Researcher: Two sequences to start with. The target is a two-component system response regulator from the Patescibacteria group: MYKKKILLAEDNQFILRSFKHLLSEQGYEVDTVCDGALVVSIVKEFQPDVLVLDLILPNINGFDILKELRSSKEFDTLPIIVATSLGQNEDKEIVMNLGATDYIIKSQITGKDLVDKITKVLE
The starting design is a minibinder of 64 residues: QPLSDYSPDQIRQARETAKFMFALMNGRPPSPETAERLARFFLGLSPEELEEFEDRILDAKFNQ

The predicted pose of the binder on its target:
């Protein structure tokens, strides 16, 4: 079976390295991007099965990236898990309405929680 | 050094790293006070020192 592909769009290097390690350990093929302006082009090139998207990125923020991806029929069904900081309930409603598949609060997740979220969207 | 010596992005990154690293290592979030102390510790490190510290934490967590 071919490895499922995950793209992590995150500009915090420690979080990126941690998530990449956790997901690679599960057998996923993982790529990363930290510049918001490159996310859509890398999605097109890498063709991930899941995008994990931070809302705060340099150059183009995750809200605008999410809107751009969902404006295209090509990415209408791409699972997009938004990852963000603790305590932003208003952000959750906004991103789910913009077409996010699920939502993670980075300071509250364990490695198991991240893996479970990705497994669920790939079902 | 006082927080005014750092950019808002540097402060945001340090606080985010502090909360995430603590949760990764301890299986629970830090108190706000602990998160702030750890963030200030990270802000006091050079880029090279921070990378070495992060390397050691990831090594300890994933290569036991």
């Amino acid at each position: 079976m071919y490895k499922k592909k995950i793209l992590l769009a995150e500009d915090n290097q420690f979080i990126l390295r941690s998530f990449k390690h956790l997901l690679s350990e599960q057998g996923y093929e993982v790529d990363t991007v930290c510049d918001g302006a490159l996310v859509v082009s890398i999605v097109k090139e890498f063709q991930p099965d899941v995008l994990v998207l931070d809302l705060i990125l340099p150059n183009i923020n995750g809200f605008d990236i999410l809107k751009e991806l969902r404006s295209s029929k090509e990415f209408d069904t791409l699972p997009i898990i938004v990852a963000t900081s603790l305590g932003q309930n208003e952000d959750k409603e906004i991103v789910m309405n913009l077409g996010a598949t699920d939502y993670i609060i980075k300071s509250q997740i364990t490695g198991k929680d991240l893996v479970d979220k990705i497994t669920k969207v790939l079902e | 050094q006082p927080l005014s010596d750092y950019s808002p992005d540097q402060i945001r990154q340090a606080r985010e790293t502090a909360k995430f690293m603590f949760a990764l290592m301890n299986g629970r979030p830090p108190s706000p006070e602990t998160a702030e102390r750890l963030a200030r510790f990270f802000l006091g490190l050079s880029p090279e020192e921070l990378e070495e510290f992060e390397d050691r934490i990831l090594d300890a967590k994933f290569n036991q």
Where on the target does it sit?

Modeller: Its helices 1 and 3 lie around the target's F14. Helix 1 also runs past an acidic patch, target E10, D11 and D54, and past target K106 and the loop from S107 to T110. Helix 3 faces target R17, H21 and L22. The structures and the binding outcomes discussed here are all computed; nothing has been measured at the bench.

Researcher: And how does a candidate advance?

Modeller: Each one alters the best design so far, and replaces it only if the predictions rank it higher.

Researcher: First candidate: E51D/F62H, both on helix 3. Binder E51 only grazes target R17, while F62 packs against target H21 and L22. What happens?

Modeller: The candidate is a poorer predicted binder. D51 does form a salt bridge with target R17, but H62 leaves H21 and L22 and hydrogen-bonds to target E25 instead. Perhaps the lost apolar packing costs more than the new polar contacts return, though the two swaps aren't separated.

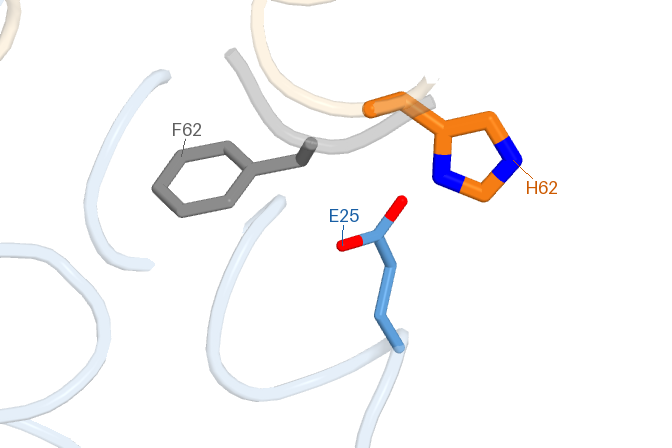
F62H with target E25: old side chain gray, new one orange, target blue. Dashes in these pictures mark polar contacts in a single prediction; the description keeps to bonds found in a majority of the models.

Researcher: Next, Q10R/F20A on helix 1. Q10 has no steady target contact. F20 packs on target F14, I15, S18, F19 and K106.

Modeller: By the model, this one is more likely to bind, and it becomes the best design so far. A20 keeps only target F14 and I15, and R10 still touches nothing steadily. Fewer contacts don't explain a gain; a bulky ring may simply be more than this spot needs.

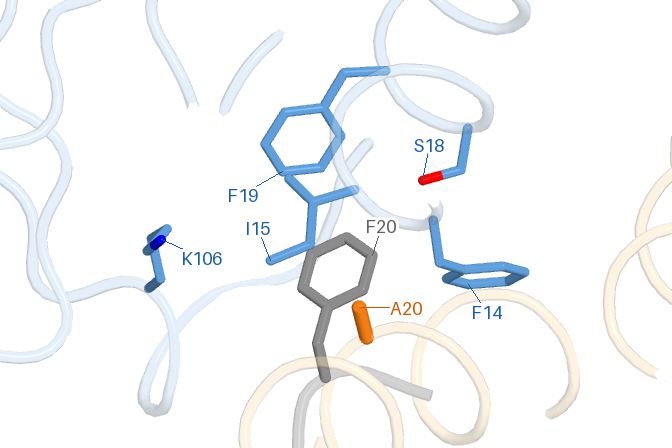
F20A beside target F14, I15, S18, F19 and K106.

Researcher: Now E16M/I57L. What does E16 do on helix 1?

Modeller: It makes a salt bridge with target K106 and a hydrogen bond to target S85, despite sitting near the acidic E10, D11 and D54. I57, on helix 3, packs on target F14.

Researcher: And the result?

Modeller: A much poorer predicted binder. M16 packs on target N12, I15 and K106, and L57 stays on F14. The likely reason is that methionine has no charge to pair with K106.

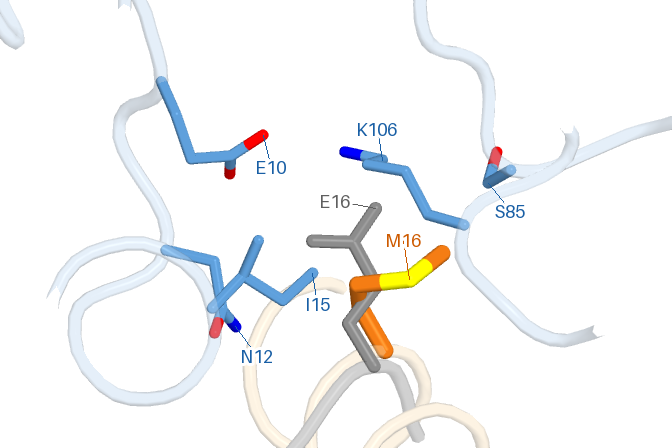
E16M with target E10, N12, I15, S85 and K106.

Researcher: Then L24V/I57V/L58F. All three old residues pack on target F14, and L58 also reaches target R17 and S18.

Modeller: The model makes it much less likely to bind. V24 and V57 still pack on F14, but F58 gives up F14 and S18 for target R17 and H21. The smaller valines and the larger phenylalanine may fill the space around F14 less well; which swap matters most is unknown.

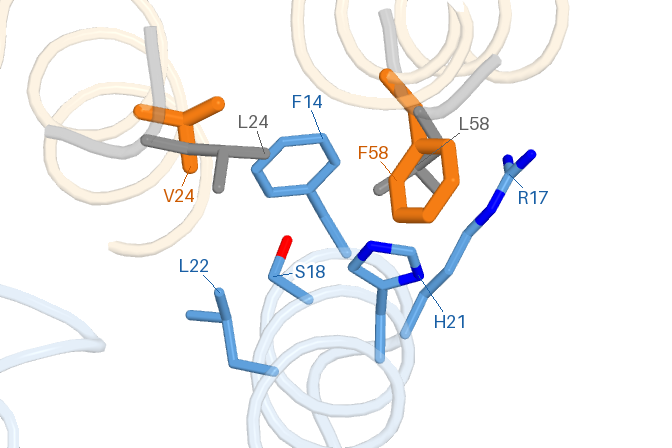
L58F and L24V around target F14, R17, S18, H21 and L22.

Researcher: What about E54F/D55S on helix 3? E54 packs on target F14, and D55 holds a salt bridge with target R17.

Modeller: Much poorer, as a predicted binder. F54 remains on F14, while S55 manages only a hydrogen bond to R17. Losing the charge pair is a plausible cause, but F54 can't be cleared.

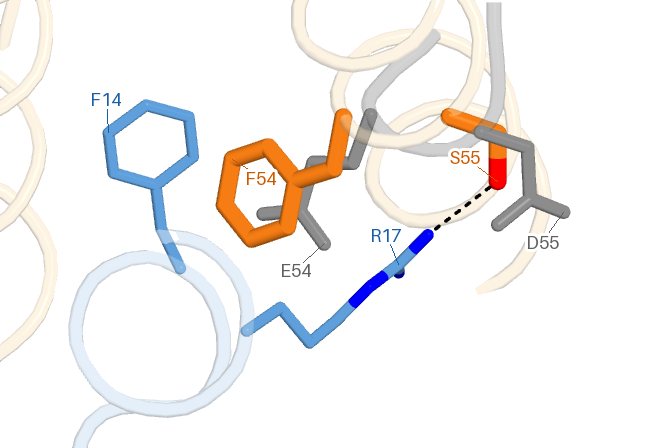
E54F and D55S beside target F14 and R17.

Researcher: L24Y/L58A/F62Q is next. L24 and L58 pack on target F14, L58 also on R17 and S18, and F62 on target H21, L22 and E25.

Modeller: Binding becomes much less likely, by the model, and the predicted placement is too uncertain for new contacts to be read. Two of the swaps remove apolar bulk, which may be why.

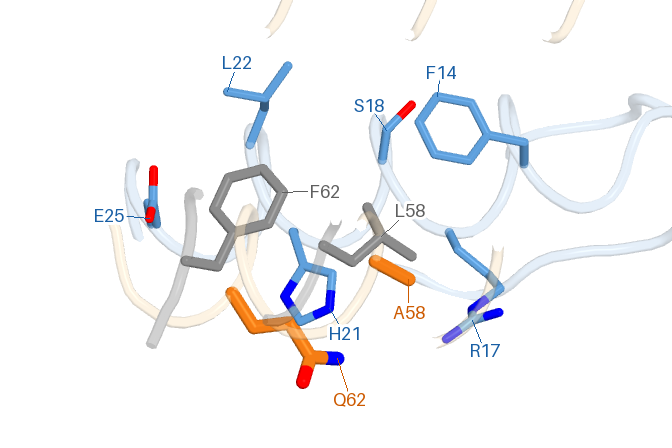
F62Q and L58A, laid onto the earlier pose, near target F14, R17, S18, H21, L22 and E25.

Researcher: E16Y/F62V puts an aromatic residue where E16 pairs with target K106, and a smaller one where F62 packs on target H21, L22 and E25.

Modeller: That candidate, too, is a much poorer predicted binder, with no trustworthy pose to inspect. Tyrosine can't replace glutamate's negative charge, and valine is smaller than phenylalanine; either could contribute.

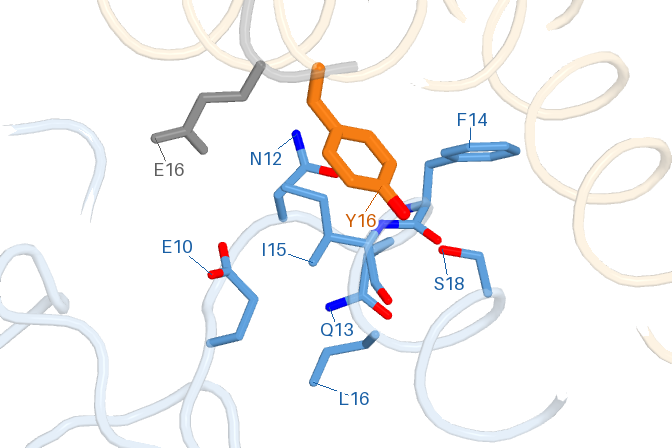
E16Y, laid onto the earlier pose, near target E10, N12, Q13, F14, I15, L16 and S18.

Researcher: Consider A20G/P29M. A20 packs on target F14 and I15; P29, in a loop, lightly touches target S107 and Q108.

Modeller: The model rates it much less likely to bind. G20 has only faint contact with target N12, F14 and I15, and M29 has none that lasts. Glycine has no side chain to pack and tends to loosen a helix, a possible reason, though P29M came with it.

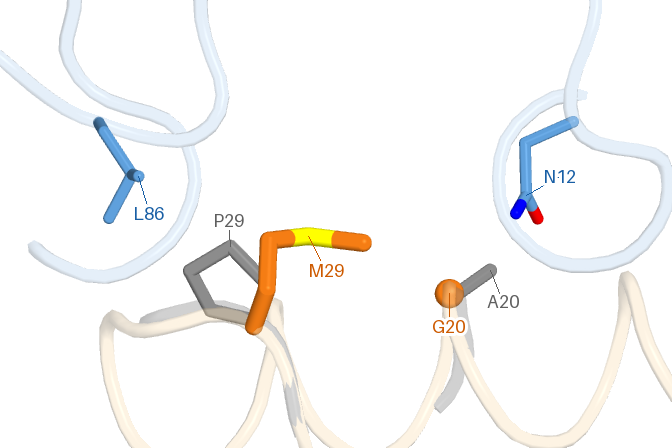
A20G and P29M, with target N12 and L86.

Researcher: A23V/L24V/L58M. A23, on helix 1, just reaches target T110. L24 packs on target F14, and L58 on F14, R17 and S18.

Modeller: A much poorer predicted binder again. Yet V23 packs on T110, V24 stays on F14, and M58 keeps all three of L58's partners. The contacts don't account for the drop.

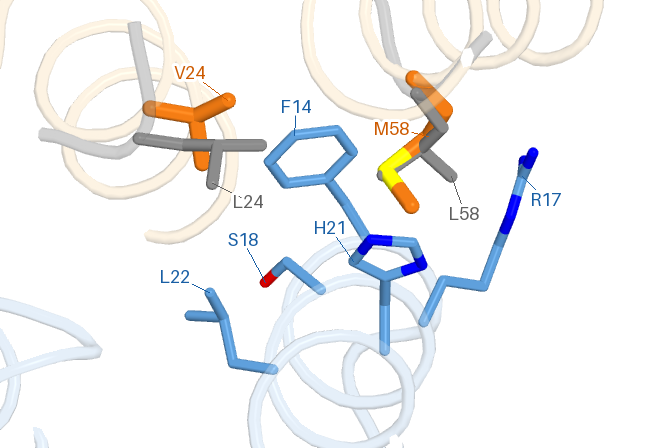
L58M and L24V around target F14, R17, S18, H21 and L22.

Researcher: How does A20K/D55W do? A20 packs on target F14 and I15, and D55 pairs with target R17.

Modeller: It is much less likely to bind, by the model, and its pose can't be relied on. Lysine brings charge to an apolar contact, and tryptophan removes the negative charge facing R17. Either may hurt.

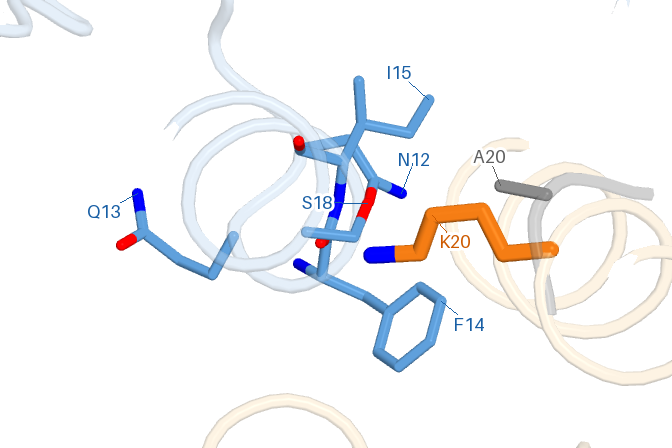
A20K, laid onto the earlier pose, near target N12, Q13, F14, I15 and S18.

Researcher: E16R/E54A, then. E16 sits near the target's acids but pairs with K106; E54 packs on target F14.

Modeller: The prediction is a much poorer binder, in a different pose. R16 forms a salt bridge with target D11, and A54 still packs on F14. Reversing the charge gains D11 but gives up K106, which may be a bad trade.

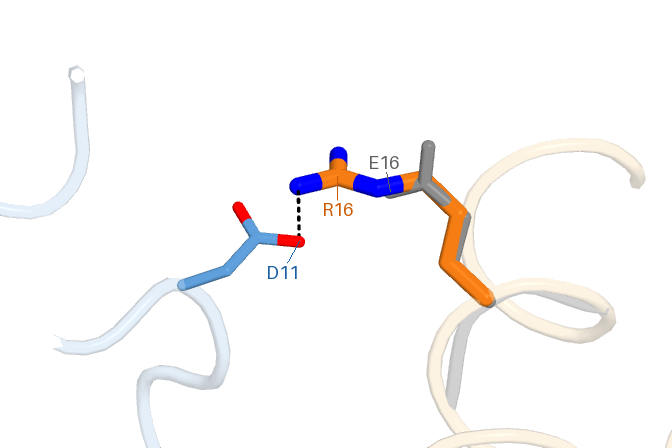
E16R beside target D11.

Researcher: A23I/F42L. A23 barely meets target T110, and F42, on helix 2, has no steady target contact.

Modeller: This is a better predicted binder, and the new best design so far. I23 now packs on target S107 and T110, while L42 still touches nothing on the target. The larger apolar side chain at 23 is a likely contributor, but F42L could matter as well.

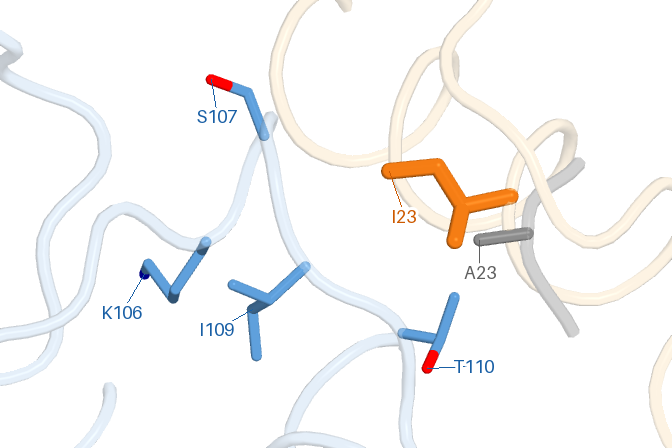
A23I near target K106, S107, I109 and T110.

Researcher: D55E/I57P keeps the negative charge opposite target R17, and puts a proline where I57 packs on target F14.

Modeller: Binding is much less likely, by the model. E55 only brushes R17, though P57 still packs on F14. Proline is a poor fit within a helix, so it is a reasonable suspect.

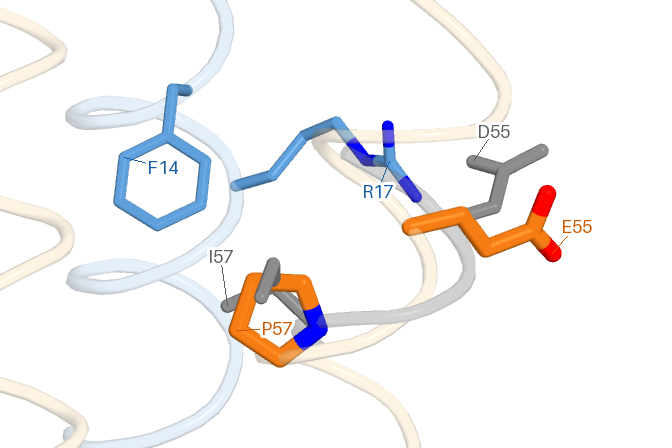
I57P and D55E beside target F14 and R17.

Researcher: Q13H/P29F/F62V. What do the old residues hold?

Modeller: Q13, on helix 1, hydrogen-bonds to target D11 and N12, and its backbone also bonds to N12. P29 grazes target S107, and F62 packs on target H21 and L22.

Researcher: And with the swaps in?

Modeller: A much poorer predicted binder. H13 keeps D11 and the backbone bond to N12, F29 packs on target Q108 and I109, and V62 holds H21 but not L22. The smaller side chain at 62 may be part of it.

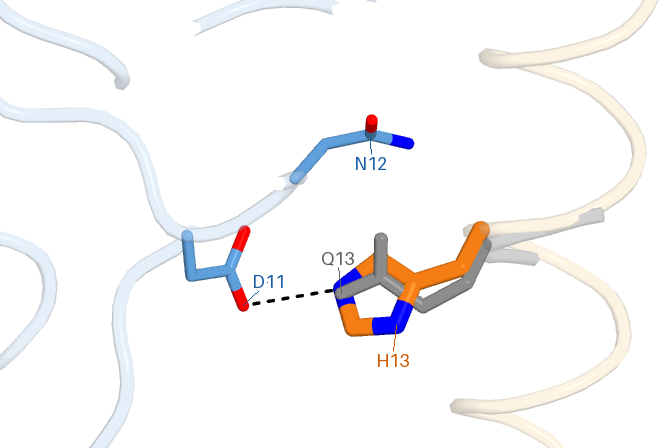
Q13H with target D11 and N12.

Researcher: K19R/F62N. K19 touches target S107 lightly; F62 packs on target H21 and L22.

Modeller: It comes out less likely to bind, by the model. R19 packs on S107, and N62 packs on and hydrogen-bonds to H21 but loses L22. A polar side chain probably suits apolar L22 poorly.

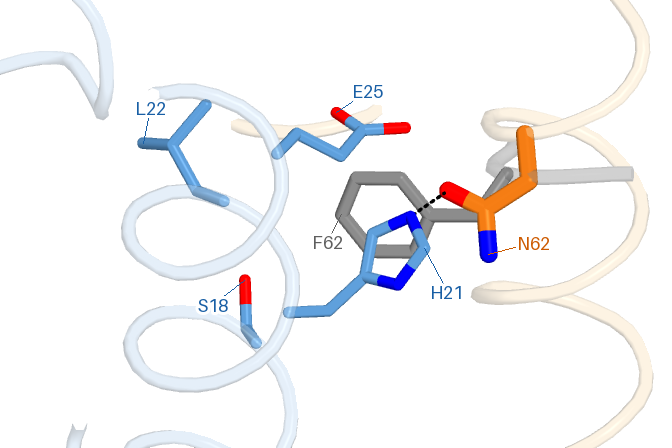
F62N near target S18, H21, L22 and E25.

Researcher: R12K/I23A. R12 pairs with target D11 and packs on target I56; I23 packs on target S107 and T110.

Modeller: As a predicted binder it is poorer. K12 keeps both of R12's partners, whereas A23 keeps T110 and loses S107. The smaller side chain at 23 is the likelier cause, though not an isolated one.

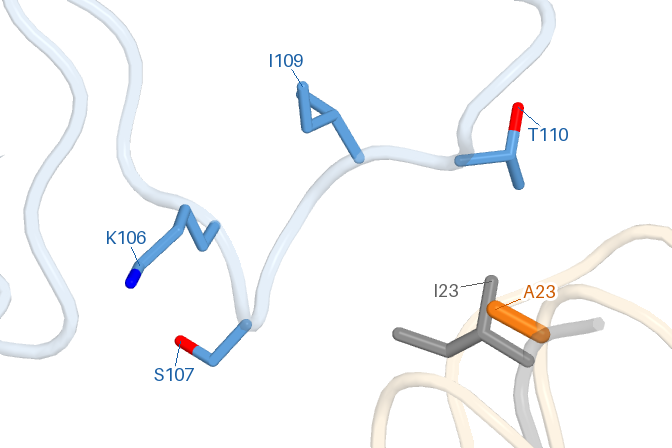
I23A near target K106, S107, I109 and T110.

Researcher: Q13R/I23E. Q13 bonds to target D11 and N12, and I23 packs on target S107 and T110.

Modeller: The model finds it much less likely to bind. R13 makes a salt bridge with D11 but loses N12. E23 packs on T110 and hydrogen-bonds to the backbone of target G111, without S107. New polar contacts evidently don't make up for what changed, perhaps because 23 favors an apolar residue.

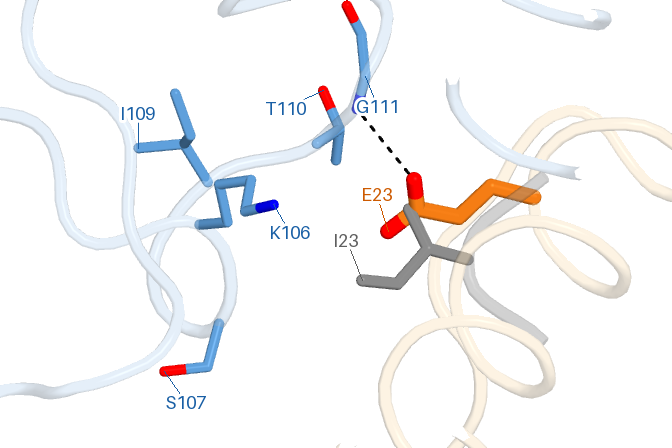
I23E near target K106, S107, I109, T110 and G111.

Researcher: D55L/F62I. D55 pairs with target R17, and F62 packs on target H21 and L22.

Modeller: A poorer predicted binder. L55 packs on R17 but cannot pair with its charge, and I62 keeps H21 only. Either loss could be responsible.

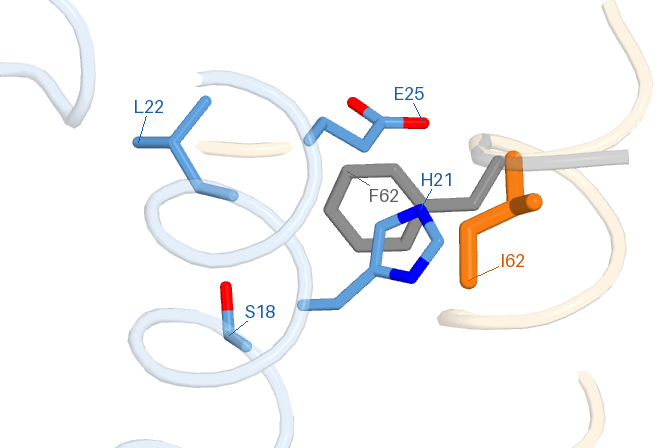
F62I near target S18, H21, L22 and E25.

Researcher: D5F/F22W/E54M. D5 and F22 have no steady target contact; E54 packs on target F14.

Modeller: By the model this is more likely to bind, and it becomes the best design so far. M54 still packs on F14, and F5 and W22 still make no steady target contact. So the contacts don't show where the gain comes from, or which swap brings it.

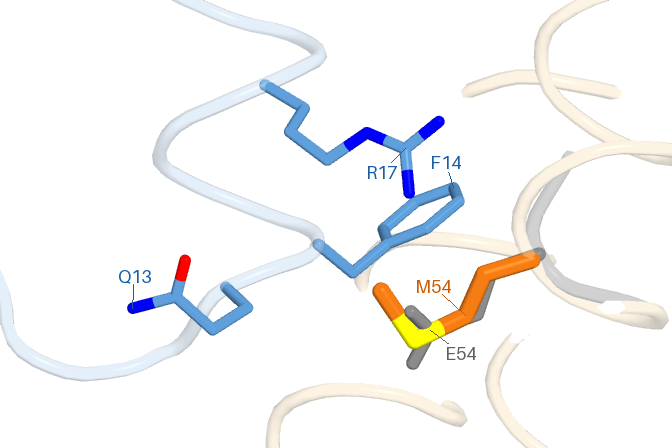
E54M with target Q13, F14 and R17.

Researcher: That was the last candidate. Which design stands at the end?

Modeller: This one, carrying D5F/Q10R/F20A/F22W/A23I/F42L/E54M: QPLSFYSPDRIRQARETAKAMWILMNGRPPSPETAERLARFLLGLSPEELEEFMDRILDAKFNQ
It is a much better predicted binder than the starting design, with a confidently predicted interface. Whether it binds in reality is unknown.

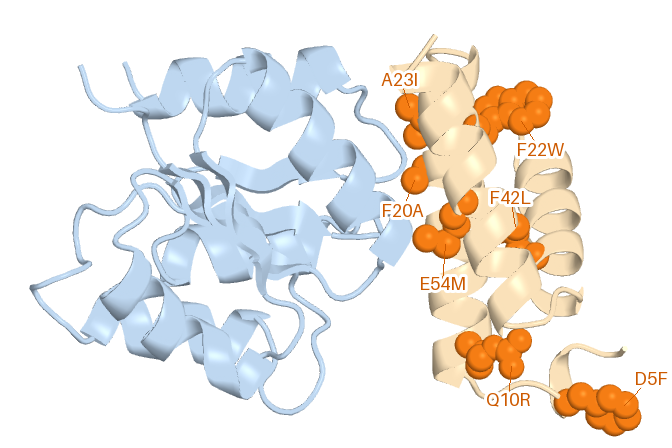
The whole complex, target pale blue and binder pale orange, with side chains that differ from the start as orange spheres.

Researcher: So what does this target want from a binder?

Modeller: The predictions favor an apolar cluster around target F14: leucine at 24 and 58, isoleucine at 57, and a small alanine at 20. Every change tried at 24, 57 and 58 accompanies a large predicted loss, even where contact with F14 survives. At 20, phenylalanine, glycine and lysine all appear in lower-ranked designs.

Researcher: And the charges?

Modeller: Keep glutamate at 16 for target K106, aspartate at 55 for target R17, and arginine at 12 for target D11. Glutamine at 13, bonding to D11 and N12, also looks worth keeping. At the edges, phenylalanine at 62 suits target H21 and L22 better than any replacement tried, and isoleucine at 23 suits S107 and T110.

Researcher: What should be avoided?

Modeller: Losing or reversing the charge at 16, shrinking or adding polarity at 62, and putting a charge at 23. Don't count contacts alone, either: several candidates keep or gain them and still rank lower. And since every candidate combines swaps, these are leanings to test one at a time, not settled rules.